Mutating a nanobody against a flagellar brake protein

A tryptophan sat on a strand of the target, a flagellar brake protein from a Bacillota bacterium, and the starting nanobody gathered aromatic side chains from its framework and CDR2 around it. The site also included a phenylalanine, several acidic residues and a loop rich in proline. All structures and outcomes here were computed from models of the interface, and none was measured.

Target sequence: MQLPSFETDGRIQVRSVRTNDSPRFATKIEGQADSGYWIYAPYTDDYRSMIRVQDELEVSMLWKGAVYFFAATVIGERHDRVTLLLISDPVFLRREQRRGFVRVPVLLDAEIAHNPLPRDASAEEWTTVATADISGGGVGLFIWNDDVPVWLAMGRRIWVALPIGEGGSSVRVMGEVVRLEKPEAGPANGVSVGVGFVEISERERARIIRFVFERQRELIRKSATSE

Starting nanobody: QVQLVESGGGLVQAGGSLRLSCAASESTAGMIGVGWFRQAPGPEREFVATIFGALGRLYYRNSVKGRFTISRDNAKNTVYLQMNNMKPEDTAVYYCAAVGPGGPRGPKELYYWGQGTQVTVSS

Co-folded model of the target and the binder:
């Protein structure tokens, strides 16, 4: 994974993690030091309510369409014409994609199963459901009321089998139920389910994204030829 | 936007038959569900029959099982409800309805309703 550099045009956002409600503020790298980087303190008389020496920080930087998060510590300060804070060398924490995954409407007969799935699981361990949409980050499902498994609940981890592999083969991924709603009005007697993928391999995600891209292109072609 | 237009309603004697048609402005083959609801005098529409999922699974209200048959002709973008052995309690306005791609919570309106067709069963 390539990481952004703090040494050039480093516009950053910073939050002290001293409390969960500490405000995030924008600043920039003023310069590099032997032990870290100088950043501008917030331009306010009471900046110490936001950030002070010995605070642990979450530092973030937008780079190539994603937000990169780093840990650092305030290890010093200097008062010239403005207040500067010395932060330690940043340690990478995580990357969050700024753009959400593309989500396409698609009707497939998918399957869901309880987690944990027994090693000798039969077809009866799986429930056939309809997809409403698919993205690299999750799938929307619609399940007829009579078919809703008793184990399906908000926050549960479940198995999802999508018939999107080569030759229509099943791609199995773990997901978490993040939405479970019965629509108030509508022609269907069912439950709308949102599932966010978890513990998904890069290979599995790439296959899902390829399917989504191909489906998106197909939808564009249909619109063009129907006109 | 999918537009749904019902036809085939009318007056029938008990024991008789009617066939309702629902013409769709676009194919319903990619819809999560398409089917029929009805509303007798009162506030609620009740489920009658639905074609559901990619495999086209059929669901019926218990009181119409064995008497009503839902079907779809994808070439004509039309959904049918064949109603046999009709009873006075079948009297209602019948609505065609569909759940579009993306489900009931997608970025576009996902429920589509027709304007309804009156069915009256005389005793």
């Amino acid at each position: 994974m390539q990481l952004p550099s703090f040494e050039t045009d480093g516009r950053i956002q910073v939050r002290s993690v001293r409390t969960n409600d500490s405000p995030r503020f924008a600043t920039k790298i003023e310069g590099q030091a032997d032990s870290g980087y100088w950043i501008y303190a917030p331009y306010t008389d009471d900046y110490r309510s936001m950030i002070r020496v010995q605070d642990e920080l979450e530092v973030s930087m937008l780079w190539k369409g994603a937000v990169y998060f780093f840990a650092a510590t305030v290890i010093g300060e200097r008062h010239d014409r403005v207040t500067l804070l010395l932060i330690s060398d940043p340690v990478f924490l995580r990357r969050e994609q700024r753009r959400g995954f593309v989500r396409v409407p698609v009707l497939l007969d998918a399957e869901i199963a309880h987690n944990p799935l027994p090693r000798d699981a039969s077809a009866e361990e799986w429930t056939t459901v309809a997809t409403a949409d698919i993205s690299g980050g999750g799938v929307g499902l619609f399940i007829w009321n009579d078919d809703v498994p008793v184990w399906l609940a908000m926050g549960r981890r479940i198995w999802v089998a999508l018939p999107i592999g080569e030759g229509g083969s099943s791609v199995r991924v773990m997901g978490e139920v993040v939405r479970l709603e019965k629509p108030e009005a509508g022609p269907a007697n069912g439950v709308s389910v949102g599932v966010g993928f978890v513990e998904i391999s890069e290979r599995e995600r790439a296959r899902i994204i390829r399917f989504v891209f191909e489906r998106q292109r197909e939808l564009i072609r249909k619109s063009a030829t129907s006109e | 936007q999918v537009q749904l237009v019902e036809s085939g309603g009318g007056l029938v004697q008990a024991g008789g038959s009617l066939r309702l048609s629902c013409a769709a402005s676009e194919s319903t083959a990619g819809m999560i569900g398409v089917g029929w609801f009805r509303q007798a005098p009162g506030p609620e529409r009740e489920f009658v029959a639905t074609i559901f999922g990619a495999l086209g699974r059929l669901y019926y209200r218990n009181s119409v099982k064995g008497r009503f048959t839902i079907s779809r002709d994808n070439a004509k973008n039309t959904v049918y409800l064949q109603m046999n052995n009709m009873k006075p309690e079948d009297t209602a306005v019948y609505y065609c309805a569909a759940v579009g791609p993306g489900g009931p919570r997608g970025p576009k309106e996902l429920y589509y309703w027709g304007q309804g067709t009156q069915v009256t069963v005389s005793s």

Residues are numbered sequentially along each chain, without an antibody numbering scheme.

The first trial made G30D/G106D. The binder's Gly30, in CDR1, had grazed target Leu107, while Gly106, in CDR3, had no lasting contact. There was reason to expect stronger binding from the pair, and it became the best design so far. Asp30 brushed target Leu107 and Lys222, and Asp106 found no partner. Elsewhere, binder Ile32 and Arg45 settled against target Leu107 and Pro187, respectively. Attraction to the lysine may have helped, but neither mutation was tested alone.

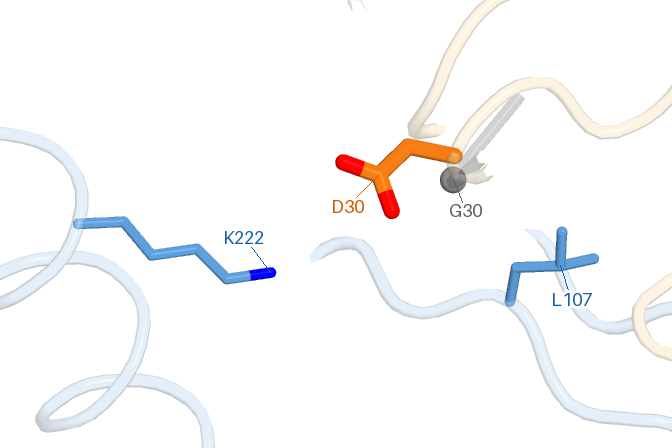
G30D is shown near target Leu107 and Lys222, with the old residue gray, the new one orange and the target's residues blue. Throughout, dashed lines are the polar contacts of just the one model drawn; the text goes by what most predictions agree on, which may be fewer bonds.

The second trial added F52D/G102A. The binder's Phe52, in CDR2, had nestled among target Ala130, Phe142, Ile143 and Trp144, and Gly102, in CDR3, had skimmed target Pro105, Ala132 and Asp133. Predicted binding trailed far behind that of the best design so far, and the pair was dropped. The variant could not be placed reliably on the target. Putting a carboxylate in a hydrophobic patch was the likely cost, although Ala102 may have contributed.

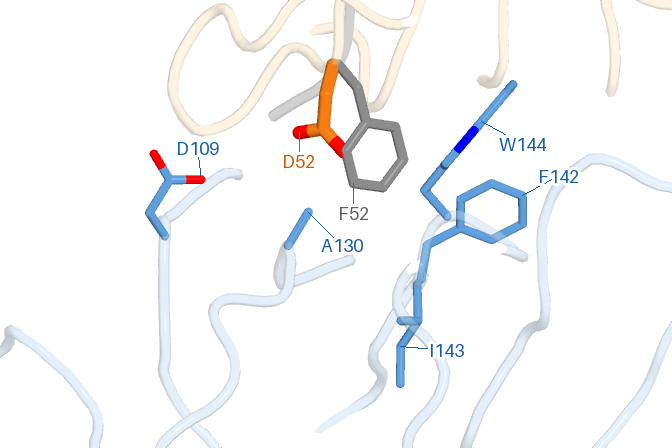
F52D is overlaid on the earlier pose, with target Asp109, Ala130, Phe142, Ile143 and Trp144.

Next came G53Y, at a CDR2 glycine that had lightly touched target Leu107, Asp109 and Ala130. The change was predicted to hurt binding badly and was discarded. No dependable pose emerged. Glycine lets a backbone approach a surface closely, and there was probably no room for a ring.

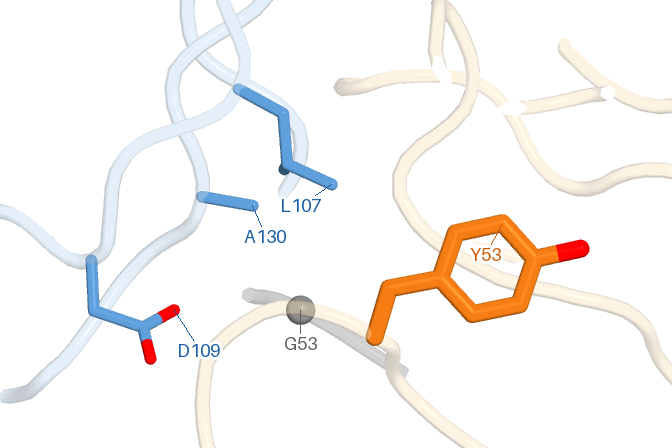
G53Y is overlaid on the earlier pose, with target Leu107, Asp109 and Ala130.

The fourth trial was L55G. This CDR2 leucine had rested against target Asp109 and hydrogen-bonded to it through the backbone. The models gave reason to expect stronger binding, and the mutation was kept. Gly55 preserved the hydrogen bond without the packing, and binder Arg45 left target Pro187. A greasy side chain may have been a poor neighbor for a carboxylate, which prefers water or polar partners.

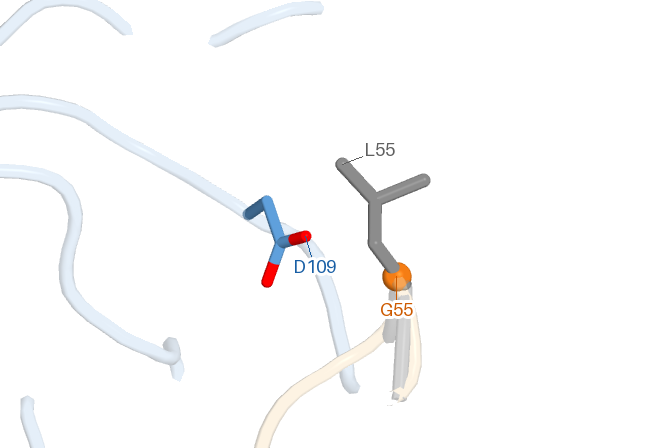
L55G is shown beside target Asp109.

The fifth trial combined I32E/V99T. The binder's Ile32, in CDR1, had leaned on target Ala132 and Phe142, and Val99, in CDR3, had met the same phenylalanine. Computed binding fell far short of the best design so far, so neither mutation stayed. The models settled on no trustworthy arrangement. Both mutations brought polar groups to a nonpolar surface, which plausibly explained the loss.

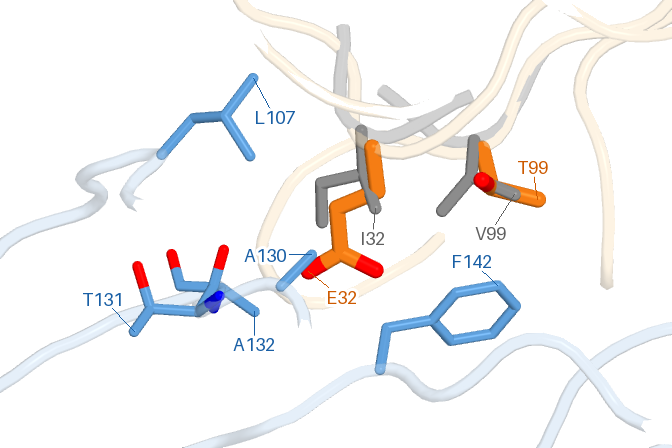
I32E/V99T is overlaid on the earlier pose, with target Leu107, Ala130, Thr131, Ala132 and Phe142.

R57Y/E109M followed. The binder's Arg57, in CDR2, had formed a salt bridge with target Asp109 and lain against Thr128, whereas binder Glu109, in CDR3, had no regular partner. The change hurt modelled binding severely and was set aside. The bound position was uncertain. Tyrosine could not replace the arginine's charge, a likely cause, though an effect of Met109 on CDR3 could not be excluded.

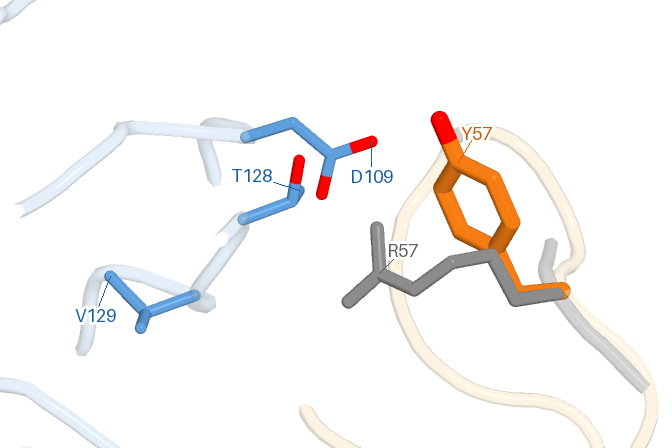
R57Y is overlaid on the earlier pose, with target Asp109, Thr128 and Val129.

The seventh trial, A54F/Y59L, lay wholly in CDR2. Ala54 had fitted against target Leu107, Leu108 and Asp109, with a backbone hydrogen bond to the aspartate. Tyr59 had pressed on target Trp144 and hydrogen-bonded to Asp147. There was reason to expect much weaker binding, and the pair was rejected. No convincing complex was found. Phenylalanine may have crowded a snug spot, and leucine lacked the tyrosine's ring and hydroxyl, so either could have been responsible.

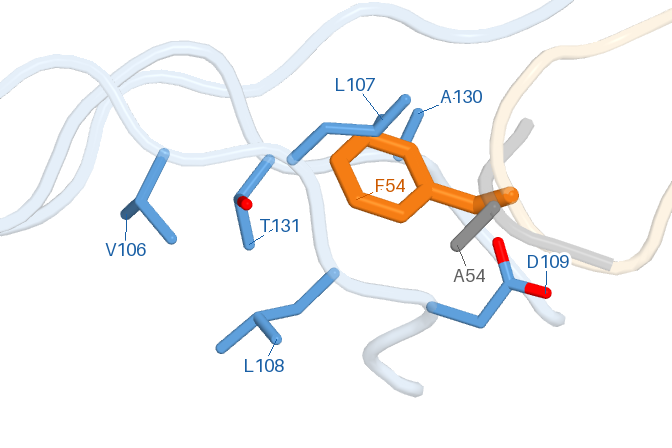
A54F is overlaid on the earlier pose, with target residues including Leu107, Leu108 and Asp109.

The eighth trial made G53A/K108S. Binder Gly53 had skimmed target Leu107, Asp109 and Ala130, and Lys108, in CDR3, had rested on target Glu184. Predicted binding lagged far behind the best design so far, which was retained. Ala53 pressed against target Leu107, Ser108 had no lasting contact, and the nanobody shifted. Its Phe52 lost target Ile143, its Ala54 lost Leu108, its Arg57 traded Asp109 for Asp147, and its Tyr111 reached Pro183 and Gly186. Even a methyl group may have displaced CDR2, although the lysine's removal could also have mattered.

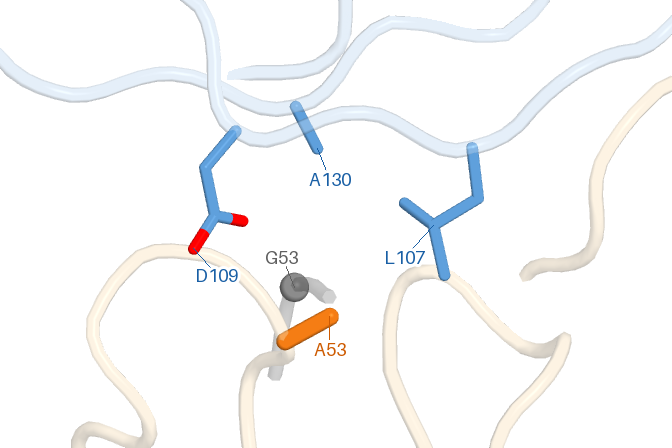
G53A is shown with target Leu107, Asp109 and Ala130.

P107S then replaced a CDR3 proline that had only brushed target Lys182 and Pro183. The change was roughly neutral for predicted binding and was not carried forward. Ser107 grazed target Glu184, suggesting a peripheral position where neither side chain contributed much.

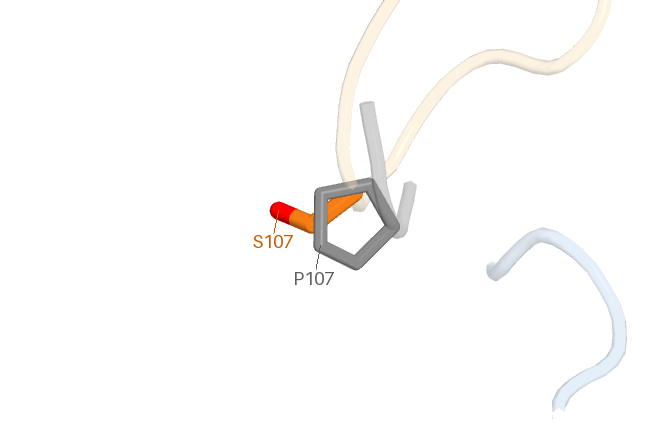
P107S is shown with no target residue close enough to draw.

The tenth trial, F52S, changed only the CDR2 ring that sat among target Ala130, Phe142, Ile143 and Trp144. The models pointed to much weaker binding, and Phe52 stayed. Ser52 merely skimmed target Asp109. Binder Ala54 lost its packing against that aspartate, while binder Arg45 regained target Pro187. This trial isolated position 52, where a small polar side chain apparently left the hydrophobic patch unfilled.

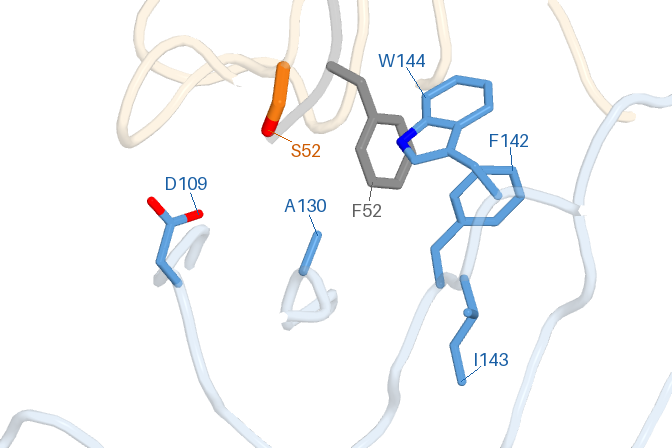
F52S is shown with target Asp109, Ala130, Phe142, Ile143 and Trp144.

The next pair was I32D/R57H. Binder Ile32 had covered target Ala132 and Phe142, and binder Arg57 had paired with target Asp109 while touching Thr128. Modelled binding trailed the best design so far by a wide margin, and both mutations were dropped. No reliable pose was obtained. An acid again faced a nonpolar surface, and histidine, shorter and mostly uncharged, was probably a poor substitute in the salt bridge.

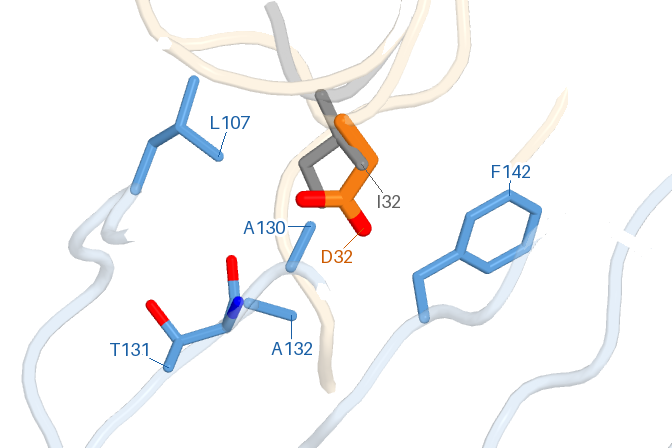
I32D is overlaid on the earlier pose, with target Leu107, Ala130, Thr131, Ala132 and Phe142.

The twelfth trial, G53K, returned to the CDR2 glycine beside target Leu107, Asp109 and Ala130. The change greatly hurt predicted binding and was discarded. The variant had no well-defined placement. A lysine near an aspartate might seem attractive, but lack of space was the explanation that also fitted tyrosine and alanine here.

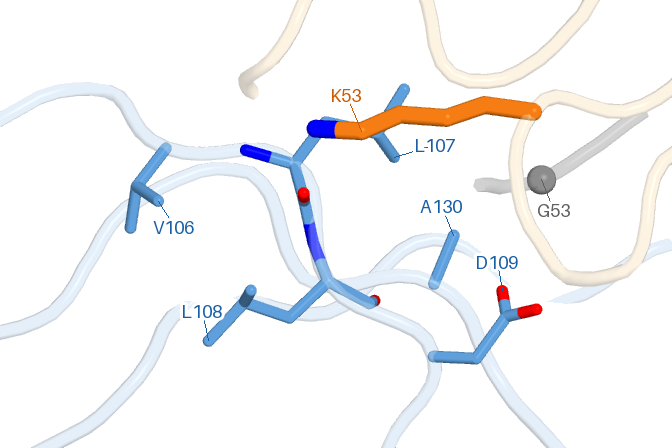
G53K is overlaid on the earlier pose, with target Val106, Leu107, Leu108, Asp109 and Ala130.

F52L/L110Y came next. Binder Phe52 had filled the patch around target Phe142 and Trp144, and Leu110, in CDR3, had contacted target Phe142, Pro183 and Gly190. There was reason to expect far weaker binding, so the pair was not kept. The pose was too uncertain for its contacts to be read. Leucine may have been unable to reproduce the broad, flat face of Phe52, but the share due to Tyr110 was unknown.

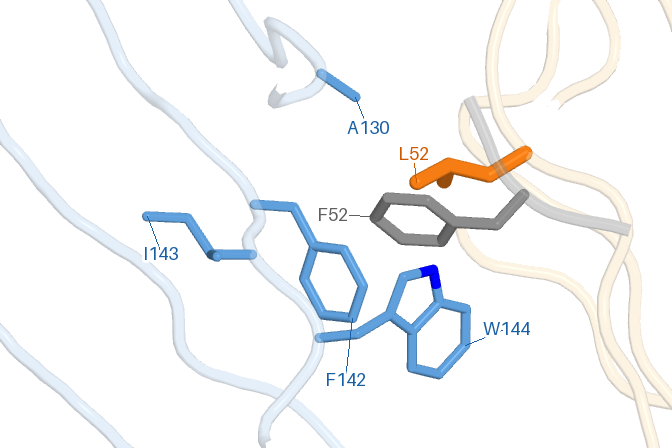
F52L is shown with target Ala130, Phe142, Ile143 and Trp144.

The fourteenth trial was G55R, at the CDR2 glycine whose backbone hydrogen-bonded to target Asp109. Computed binding resembled that of the best design so far, and glycine remained. Arg55 kept the hydrogen bond, lay against the aspartate and formed a salt bridge with it. The position therefore seemed to have room for a long, charged side chain, though the costs of ordering and desolvating it may have cancelled the gain.

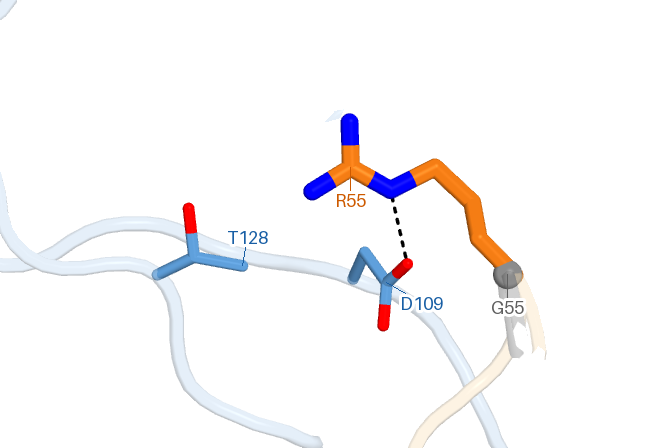
G55R is shown with target Asp109 and Thr128, the old binder overlaid on the new pose.

The fifteenth trial made V99L/L110W in CDR3. Val99 had touched target Phe142, and Leu110 had met target Phe142, Pro183 and Gly190. The change helped predicted binding, and the variant became the best design so far. Leu99 reached target Ala188 as well as Phe142, while Trp110 spread across target Phe142, Glu181, Pro183 and Ser192. Together, the larger side chains probably filled the space between the target's strands and loop more completely.

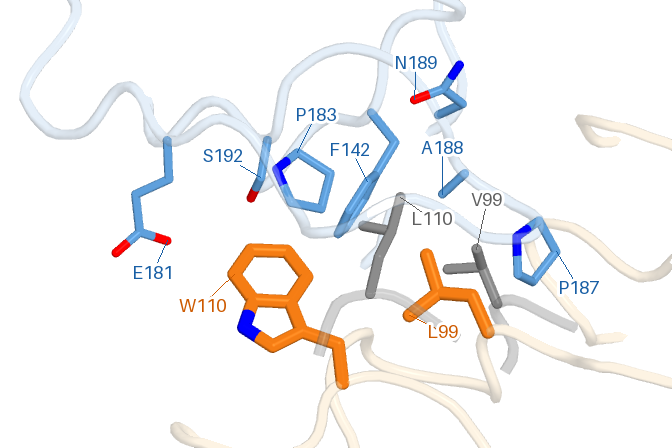
V99L/L110W is shown with target residues including Phe142, Glu181, Pro183, Ala188 and Ser192.

G33I/G103R followed. The binder's Gly33, in CDR1, had grazed target Pro187, and its Gly103, in CDR3, had brushed target Ala132 and Phe142. Binding was expected to be neither stronger nor weaker, and the glycines were retained. Ile33 settled against target Phe142 and Trp144. The new arginine touched target Arg179, placing its charge near that residue and the target's own Arg103, and binder Arg57 lost its salt bridge to Asp109. Better packing may have been offset by poorer electrostatics.

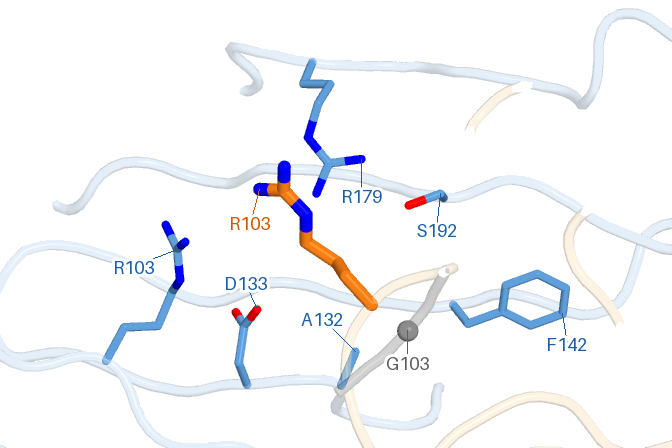
The binder's G103R is shown with target residues including Arg103, Ala132, Phe142 and Arg179.

The seventeenth trial made T28V/W110L. The binder's Thr28, in CDR1, had no persistent contact, while its Trp110 had covered target Phe142, Glu181, Pro183 and Ser192. Predicted binding trailed that of the best design so far, and the pair was dropped. Val28 likewise found no partner, and Leu110 kept only target Phe142 and Pro183. The lost reach of the tryptophan was the likelier cause, although the trial did not isolate it.

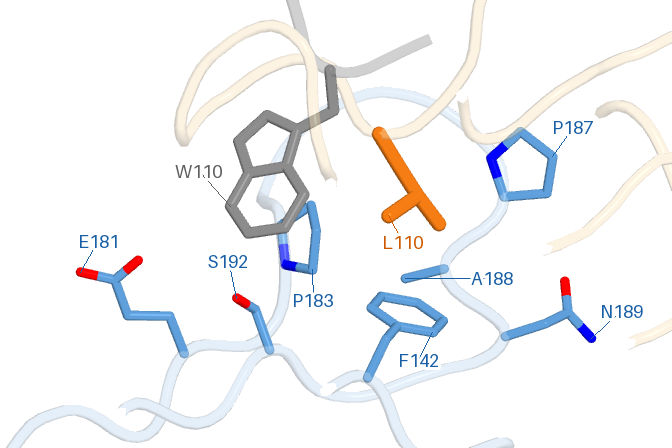
W110L is shown with target residues including Phe142, Glu181, Pro183 and Ser192.

The best design overall came from the fifteenth trial and carried G30D/L55G/V99L/G106D/L110W. Its interface was modelled with confidence, and its predicted binding was far better than that of the starting nanobody.

Final sequence: QVQLVESGGGLVQAGGSLRLSCAASESTADMIGVGWFRQAPGPEREFVATIFGAGGRLYYRNSVKGRFTISRDNAKNTVYLQMNNMKPEDTAVYYCAALGPGGPRDPKEWYYWGQGTQVTVSS

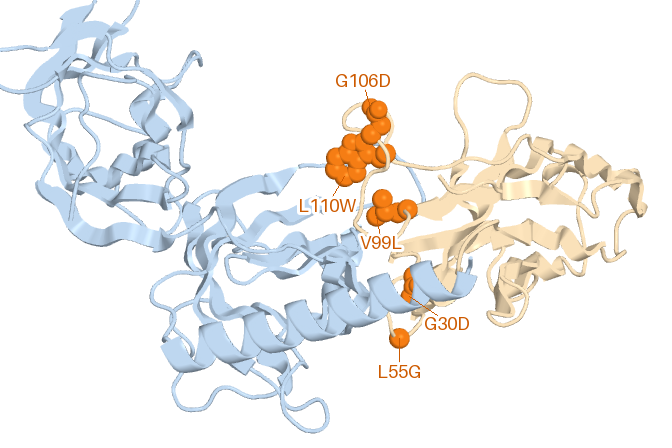
The whole final complex is shown with the target pale blue, the binder pale orange and the side chains that differ from the start as orange spheres.

Taken together, the predictions favored a binder that covered target Phe142 and Trp144 with hydrophobic side chains. The binder's Phe52 touched both, and every variant that replaced it fared far worse. Binder Ile32, Leu99, Pro104 and Trp110 surrounded the phenylalanine, with the larger pair at 99 and 110 preferred, while binder Phe47, Thr50 and Tyr59 met the tryptophan. Binder Phe37, Ala97 and Tyr111 held the target's loop at Pro187.

At the acidic edge, the predictions favored backbone hydrogen bonds from binder positions 54 and 55 to target Asp109, an arginine at 57 to pair with that aspartate, and a tyrosine at 59 to reach target Asp147. They favored glycine at binder position 53, probably a small residue at 54, and glycine or arginine over leucine at 55. They argued most directly against bulk at 53 and a small polar residue at 52. On the weaker evidence of paired mutations, they also argued against an acid at 32 and against removing the positive charge at 57.